# Mutations in a helical minibinder against a BlaI/MecI/CopY family regulator

The starting design is a 94-residue minibinder that lays two helices against a BlaI/MecI/CopY family transcriptional regulator from Eubacteriales.

Target sequence: MKDCRLTEAETKFAEIIWANGPLKSSELVRLCEGSLNWKKSTTYTMLKRLEDKGIFQNENGLVRSLIGKEDFYAEQSKQFVAETFEGSLPRFVAAFARRKKLSEKEIDELQKLIDEHRGE

Starting design: SEIEEEIAEIKRWQRKFERELKELERQEAVFAEAVRSLEAAGIESEAEKRRYESAKSNLSFARFQMALVKLPIRILERWREEDEKELAEERAAQ

In silico complex, binder last:
């Protein structure tokens, strides 16, 4: 599955297209100049980047979404599980296991969160 | 020093989890808006019903992930405070 990660700048740009599209690339340039203070060249470079990721399409100056906003964030949410539960949290614990301890309260809170989600 | 290196490591992990929390907050906001919008407008078609149930499920999961990330952020802040106090005491003893 392809990585759905966007930078902060890419995210702001994508949300302009989702809010205003489908639209002409010239109008997109105008919107990004107004709200992001981007030069035209920056807008076209970023549009090409996100087109290459398969999120948007620029067809002869008409820009449209290939993936809707809700669907994009739903997919990102699925990929985020692997990064957090199979990556960041275990590495966090491992990095500090020999030097730091979780309090009993912190352990109980973690267990409660897991139990609440699983017991539905 | 060893304490200073640990404080720096704690700060790196804090920034990592804070970035993850920011992304989860963005996801949560999108799903929360979808739920509210559908509830306000009505859920009539089978497509709308599927979108509504999907948005509710995604919202619940995003909130769960947010809670799980907020916990290590609080833990790291407690450890950082402990280490900074220890460093101050060490420097005062010199």
């Amino acid at each position: 599955m392809k990585d759905c990660r966007l930078t902060e700048a890419e995210t702001k740009f994508a949300e302009i297209i989702w809010a205003n599209g489908p639209l002409k690339s010239s109008e997109l340039v105008r919107l990004c100049e107004g709200s992001l203070n981007w030069k035209k060249s920056t807008t076209y470079t970023m549009l090409k980047r996100l087109e290459d990721k398969g999120i948007f399409q620029n067809e002869n100056g008409l820009v449209r979404s290939l993936i809707g906003k809700e669907d994009f964030y739903a997919e990102q949410s699925k990929q985020f599980v692997a990064e957090t539960f199979e990556g960041s949290l275990p590495r966090f614990v491992a990095a500090f296991a020999r030097r730091k301890k979780l309090s009993e309260k912190e352990i109980d809170e973690l267990q409660k969160l897991i139990d609440e989600h699983r017991g539905e | 020093s060893e304490i200073e290196e640990e404080i720096a490591e704690i700060k790196r992990w804090q920034r990592k989890f804070e970035r993850e929390l920011k992304e989860l907050e963005r996801q949560e906001a999108v799903f929360a808006e979808a739920v509210r919008s559908l509830e306000a407008a009505g859920i009539e078609s089978e497509a709308e019903k599927r979108r509504y149930e999907s948005a509710k499920s995604n919202l619940s999961f995003a909130r769960f992930q947010m809670a799980l990330v907020k916990l290590p952020i609080r833990i790291l802040e407690r450890w950082r405070e402990e280490d900074e106090k220890e460093l101050a005491e060490e420097r005062a003893a010199q």

Binder helix 1 runs from target Arg99 and Phe96, past Phe92 and Phe80, to Tyr73 and Glu70. Helix 2 returns along target His117, Phe85 and Leu113 to the loop around Lys100. All structures and effects described here are computed predictions, assessed at the interface, and none is measured.

Each variant is made from the working design, the best so far, and compared with it. Mutations are carried forward only where stated.

## I75V

Binder Ile75, in helix 2, rests against target Phe92, Leu102 and Glu106. The I75V change is predicted to be neutral for binding. Valine reaches the same residues, which suggests that isoleucine's extra carbon contributes little. The working design keeps Ile75.

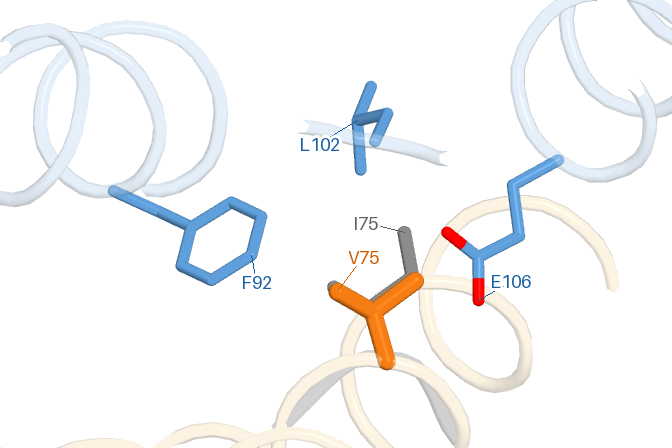
I75V is shown with the old side chain in gray, the new one in orange, and target Phe92, Leu102 and Glu106 in blue. These views use one predicted model apiece and draw its polar contacts as dashes; the text follows the consensus of the predictions, so the two can differ.

## N58S+R74Y

In helix 2, binder Asn58 grazes target Ala74, and binder Arg74 forms a salt bridge with target Glu109. Relative to the working design, N58S+R74Y gives a poorer predicted binder. Ser58 remains marginal, while Tyr74 lies against target Glu106. Loss of the charge pair is a plausible cause, although neither mutation is isolated.

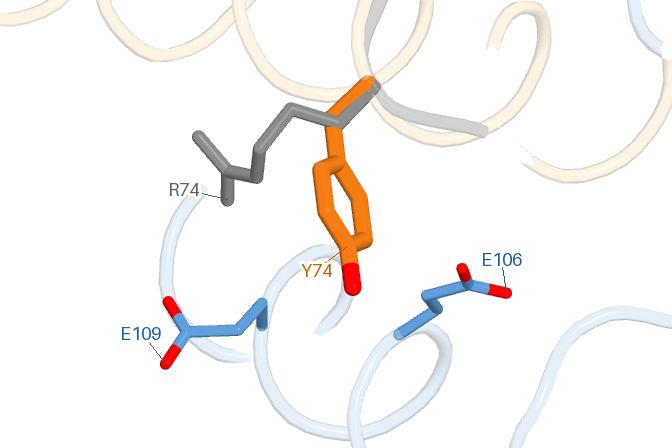
R74Y is shown with target Glu106 and Glu109.

## E9W+F61A+L68Y

Binder Glu9 contacts target Phe96 and pairs with Arg99. Binder Phe61 meets target Val81 and His117, and binder Leu68 meets target Phe85 and Leu113. In the model, the E9W+F61A+L68Y mutant looks like a large step backward. Trp9 touches target Ala95 and Phe96 without the salt bridge, Ala61 makes no stable contact, and Tyr68 adds target Thr84 and Leu89. The added bulk apparently cannot make up for the lost charge pair and aromatic packing.

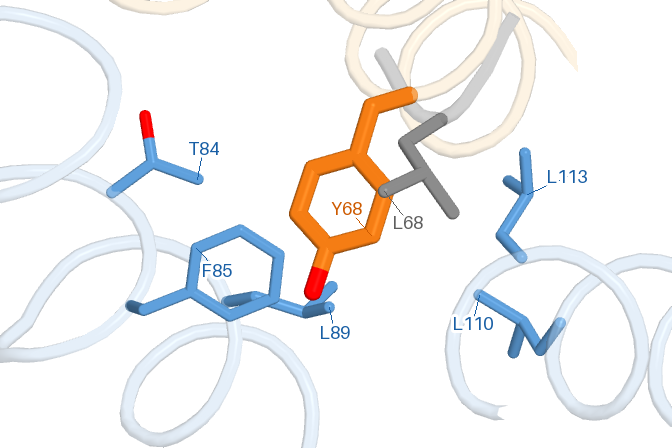
L68Y is shown with target Thr84, Phe85, Leu89, Leu110 and Leu113.

## E9V+R74N

Binder Glu9 and Arg74, on different helices, pair with target Arg99 and Glu109, respectively. The E9V+R74N variant is predicted to bind far less strongly than the working design. It cannot be placed reliably on the target. Both replacements are uncharged, so the salt bridges may help hold the helices in position.

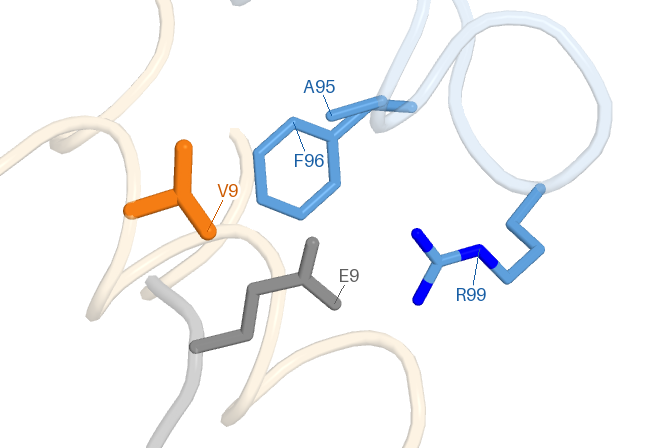
E9V is superimposed on the earlier design's pose, beside target Ala95, Phe96 and Arg99.

## E53R

Binder Glu53, in helix 2, has no consistent contact with the target. Introduced into the working design, E53R produces no net change in predicted binding. Arginine also finds no partner, which probably explains why the charge reversal is tolerated. The mutation is not kept.

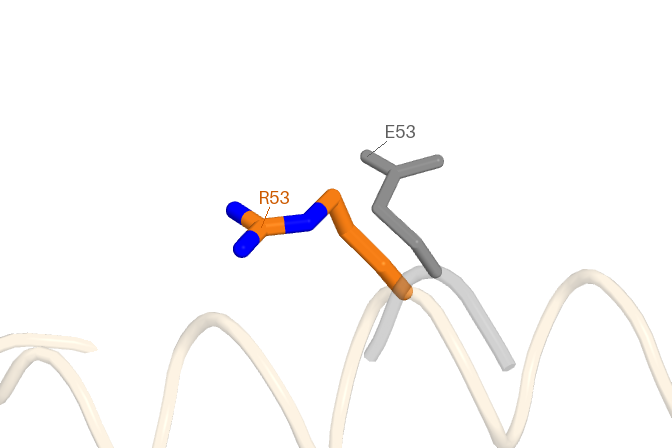
E53R is shown with no target residue near enough to draw.

## I75R+W79Y

Binder Ile75 and Trp79 both contact target Phe92 and Leu102. The tryptophan also meets target Phe96 and Lys100 and hydrogen-bonds to the Lys101 backbone. The I75R+W79Y change is predicted to hurt binding severely. No dependable pose emerges. Placing a charge beside hydrophobic residues while shrinking the neighboring ring may disrupt this end of the interface.

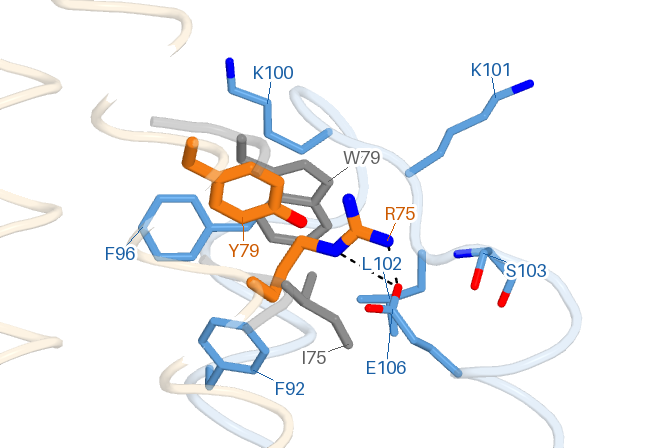
I75R+W79Y is shown with target Phe92, Phe96, Lys100 to Ser103, and Glu106.

## R26W+F31H

In helix 1, binder Arg26 pairs with target Glu8 and touches Thr11 and Tyr73, while binder Phe31 covers target Tyr73 and Ala74. Relative to the working design, R26W+F31H yields a much poorer predicted binder. Its position on the target is uncertain. The lost charge, the more polar ring at position 31, or both could be responsible.

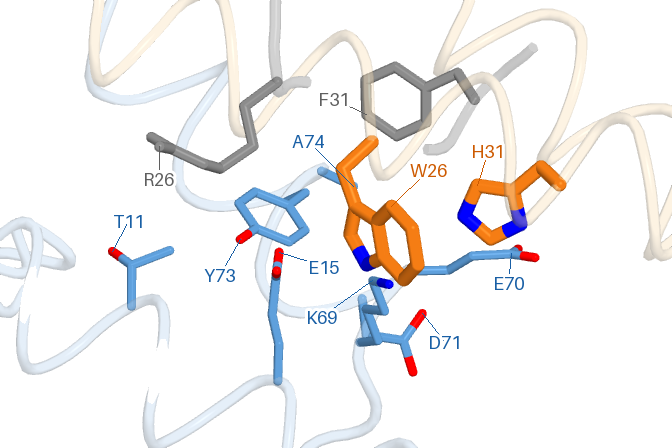
R26W+F31H is overlaid on the earlier design's pose, near target Thr11, Glu15, Tyr73 and Ala74.

## Q27F+N58L+I75V

Binder Gln27, in helix 1, touches target Tyr73 and Ser77 and hydrogen-bonds to Gln76. Binder Asn58 skims target Ala74, and binder Ile75 meets target Phe92, Leu102 and Glu106. The Q27F+N58L+I75V mutant looks like an improvement in predicted binding and becomes the working design.

Phe27 spans target Tyr73, Gln76, Ser77 and Phe80, Leu58 settles onto target Ala74, and Val75 no longer reaches target Phe92. Since I75V alone is neutral, the gain probably reflects better nonpolar packing at position 27, position 58 or both.

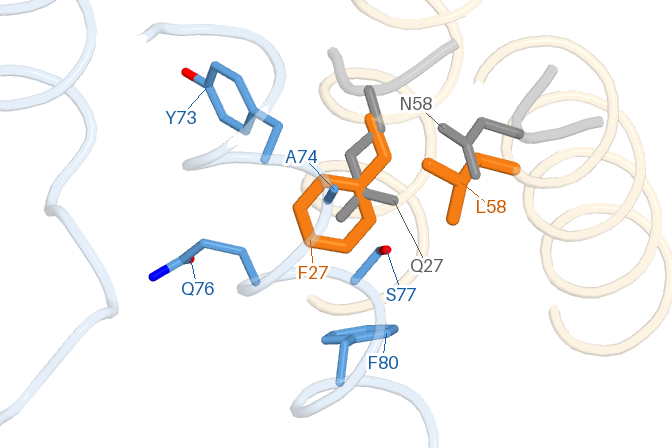
Q27F and N58L are shown with target Tyr73, Ala74, Gln76, Ser77 and Phe80.

## W79F

Binder Trp79 lies against target Phe92, Phe96, Lys100 and Lys101, hydrogen-bonding to the backbone of the last. The W79F variant is expected to bind less strongly than the working design. Phenylalanine keeps the other partners but loses target Lys101. It is smaller and lacks the indole NH, so reach and hydrogen bonding may both matter here.

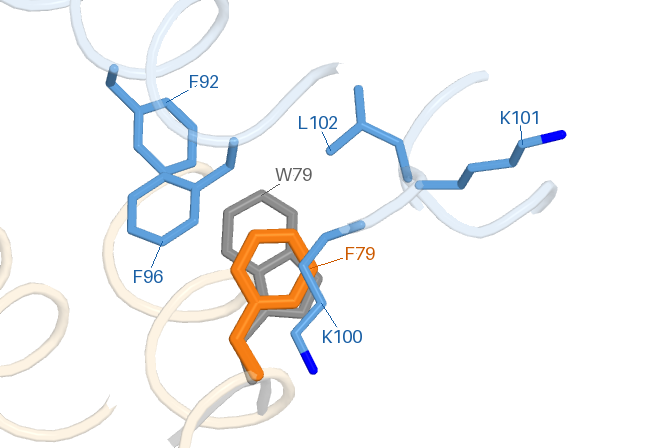
W79F is shown with target Phe92, Phe96, Lys100, Lys101 and Leu102.

## R51N

Binder Arg51, in helix 2, forms a salt bridge with target Glu70. Introduced into the working design, R51N produces a loss in computed binding. The shorter, neutral asparagine has no lasting target contact, suggesting that this peripheral charge pair contributes.

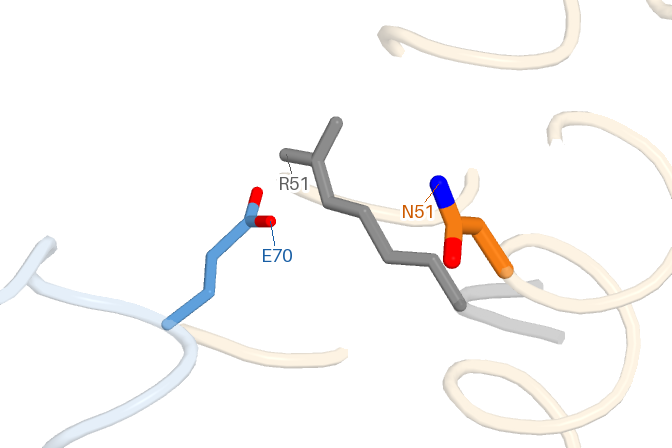
R51N is shown with target Glu70.

## F17L+K22N+L71N

Binder Phe17 contacts target Ser88, Leu89 and Phe92, binder Lys22 brushes target Glu8, and binder Leu71 meets target Glu106 and Leu110. The F17L+K22N+L71N change greatly hurts predicted binding. The model gives no trustworthy arrangement of the complex. Reduced hydrophobic packing from both helices at once is a possible explanation.

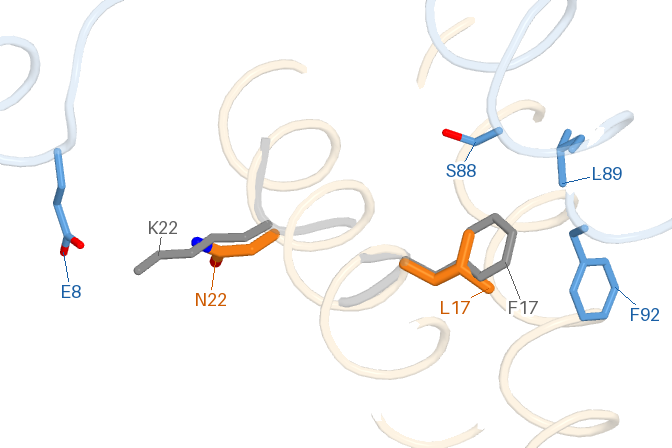
F17L and K22N are placed on the earlier design's pose, with target Glu8, Ser88, Leu89 and Phe92.

## F27Q

This reversion removes the ring of binder Phe27 from target Tyr73, Gln76, Ser77 and Phe80. Relative to the working design, F27Q makes a poorer predicted binder. Glutamine recovers its hydrogen bond to target Gln76 but reaches neither Tyr73 nor Phe80. With position 27 isolated, aromatic packing appears to be worth more than that bond.

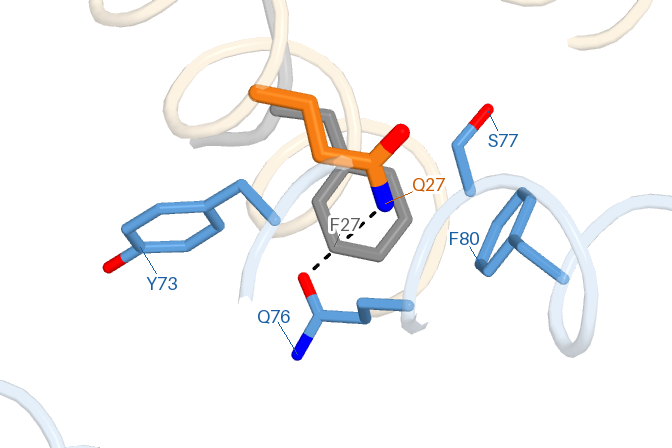
F27Q is shown with target Tyr73, Gln76, Ser77 and Phe80.

## P72L

Binder Pro72 sits within helix 2, against target Phe92. In the model, the P72L mutant looks like an improvement, and it becomes the working design. Leucine retains the same partner. Binder Leu71 regains target Glu109, while binder Trp13 and Phe17 lose some packing. These contacts do not readily explain the gain, but replacing proline restores a backbone NH and may steady the helix.

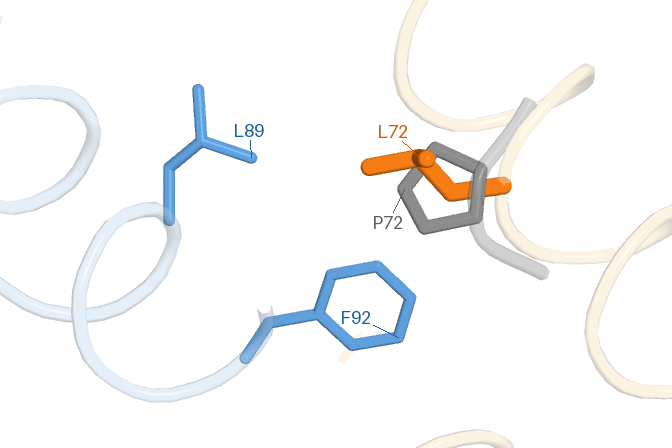
P72L is shown with target Leu89 and Phe92.

## E23Q+S54R

Binder Glu23, in helix 1, rests on target Phe80, whereas binder Ser54, in helix 2, has no regular partner. The E23Q+S54R variant is predicted to bind more strongly than the working design and replaces it. Gln23 stays on target Phe80, and Arg54 forms a salt bridge with target Asp71. The new pair may help, as may removing a charge beside an aromatic ring, but the effects are not separated.

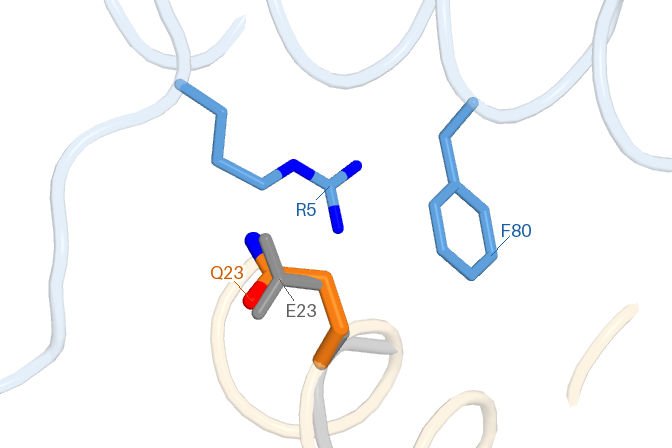
E23Q is shown with target Arg5 and Phe80.

## R54W+V75H

Binder Arg54 pairs with target Asp71, and binder Val75 contacts target Leu102 and Glu106. Introduced into the working design, R54W+V75H produces a large loss in predicted binding. Trp54 covers target Glu70, Asp71 and Ala74, while His75 hydrogen-bonds to target Glu106 and the Lys100 backbone. However, target Lys100 loses its pairing with binder Glu6 and lies near the like charge of binder Arg78. These shifts and the missing Arg54 salt bridge may outweigh the new contacts.

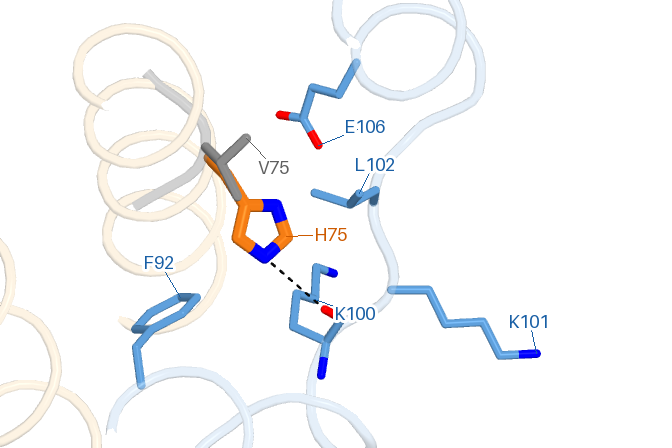
V75H is shown with target Phe92, Lys100, Lys101, Leu102 and Glu106.

## L24M+L58Q+L71F

Binder Leu24 touches target Phe80, binder Leu58 touches target Ala74, and binder Leu71 meets target Glu106, Glu109 and Leu110. The L24M+L58Q+L71F change is predicted to hurt binding. Met24 keeps its partner, but Gln58 scarcely reaches the target. Phe71 gains target Leu113 as binder Phe64 loses it. Weaker packing at position 58 or crowding by the new ring could account for the result.

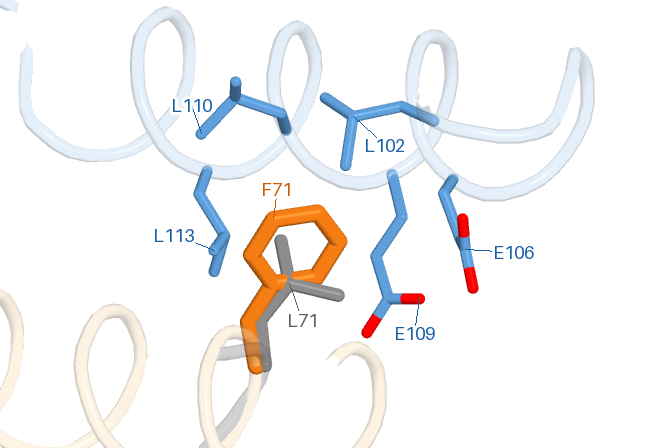
L71F is shown with target Leu102, Glu106, Glu109, Leu110 and Leu113.

## K22Y+R78H+D83W

Binder Lys22 has no persistent contact. Binder Arg78 pairs with target Glu106 and hydrogen-bonds to the Lys101 backbone, while binder Asp83 pairs with target Lys100. Relative to the working design, K22Y+R78H+D83W gives a poorer predicted binder. Tyr22 grazes target Glu8, His78 only hydrogen-bonds to target Glu106, and Trp83 leans on target Lys100. Weaker charge pairing around the loop is a likely cause, even though binder Glu82 now pairs with that lysine.

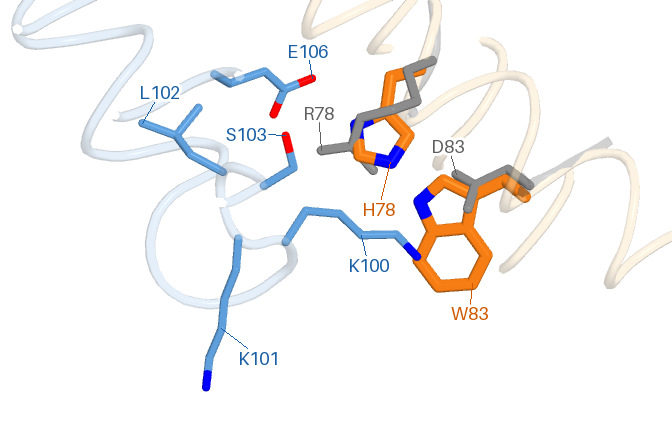
R78H and D83W are shown with target Lys100 to Ser103, and Glu106.

## The final design and what the predictions favor

The best design carries E23Q+Q27F+S54R+N58L+P72L+I75V. It is predicted to bind far better than the starting design, and its interface is modelled with confidence.

Final design: SEIEEEIAEIKRWQRKFERELKQLERFEAVFAEAVRSLEAAGIESEAEKRRYERAKSLLSFARFQMALVKLLIRVLERWREEDEKELAEERAAQ

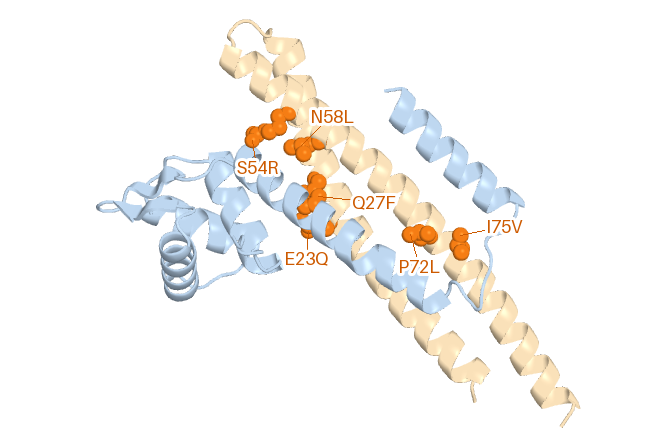
The final complex is shown with the target in pale blue, the binder in pale orange, and side chains that differ from the start as orange spheres.

The predictions favor hydrophobic coverage of the target's aromatic residues. Single mutations support phenylalanine at binder position 27, against target Tyr73 and Phe80, tryptophan at 79, against target Phe92, Phe96 and the Lys101 backbone, and leucine over proline at 72. Binder Phe17, Phe31, Leu58, Phe61 and Leu71 extend this surface, although their support comes only from combined mutations. Binder position 75 accepts valine or isoleucine.

Around this core, the predictions favor complementary charges: binder Arg51, Arg54, Arg74 and Arg78 opposite target Glu70, Asp71, Glu109 and Glu106, and binder Glu6, Glu9 and Asp83 near target Arg99 and Lys100. Of these, only Arg51 is tested alone. The changes to avoid, judging mostly from combined mutations, are trading salt bridges for bulky rings, shrinking the interface aromatics, and placing polar side chains at binder positions 58, 71 or 75.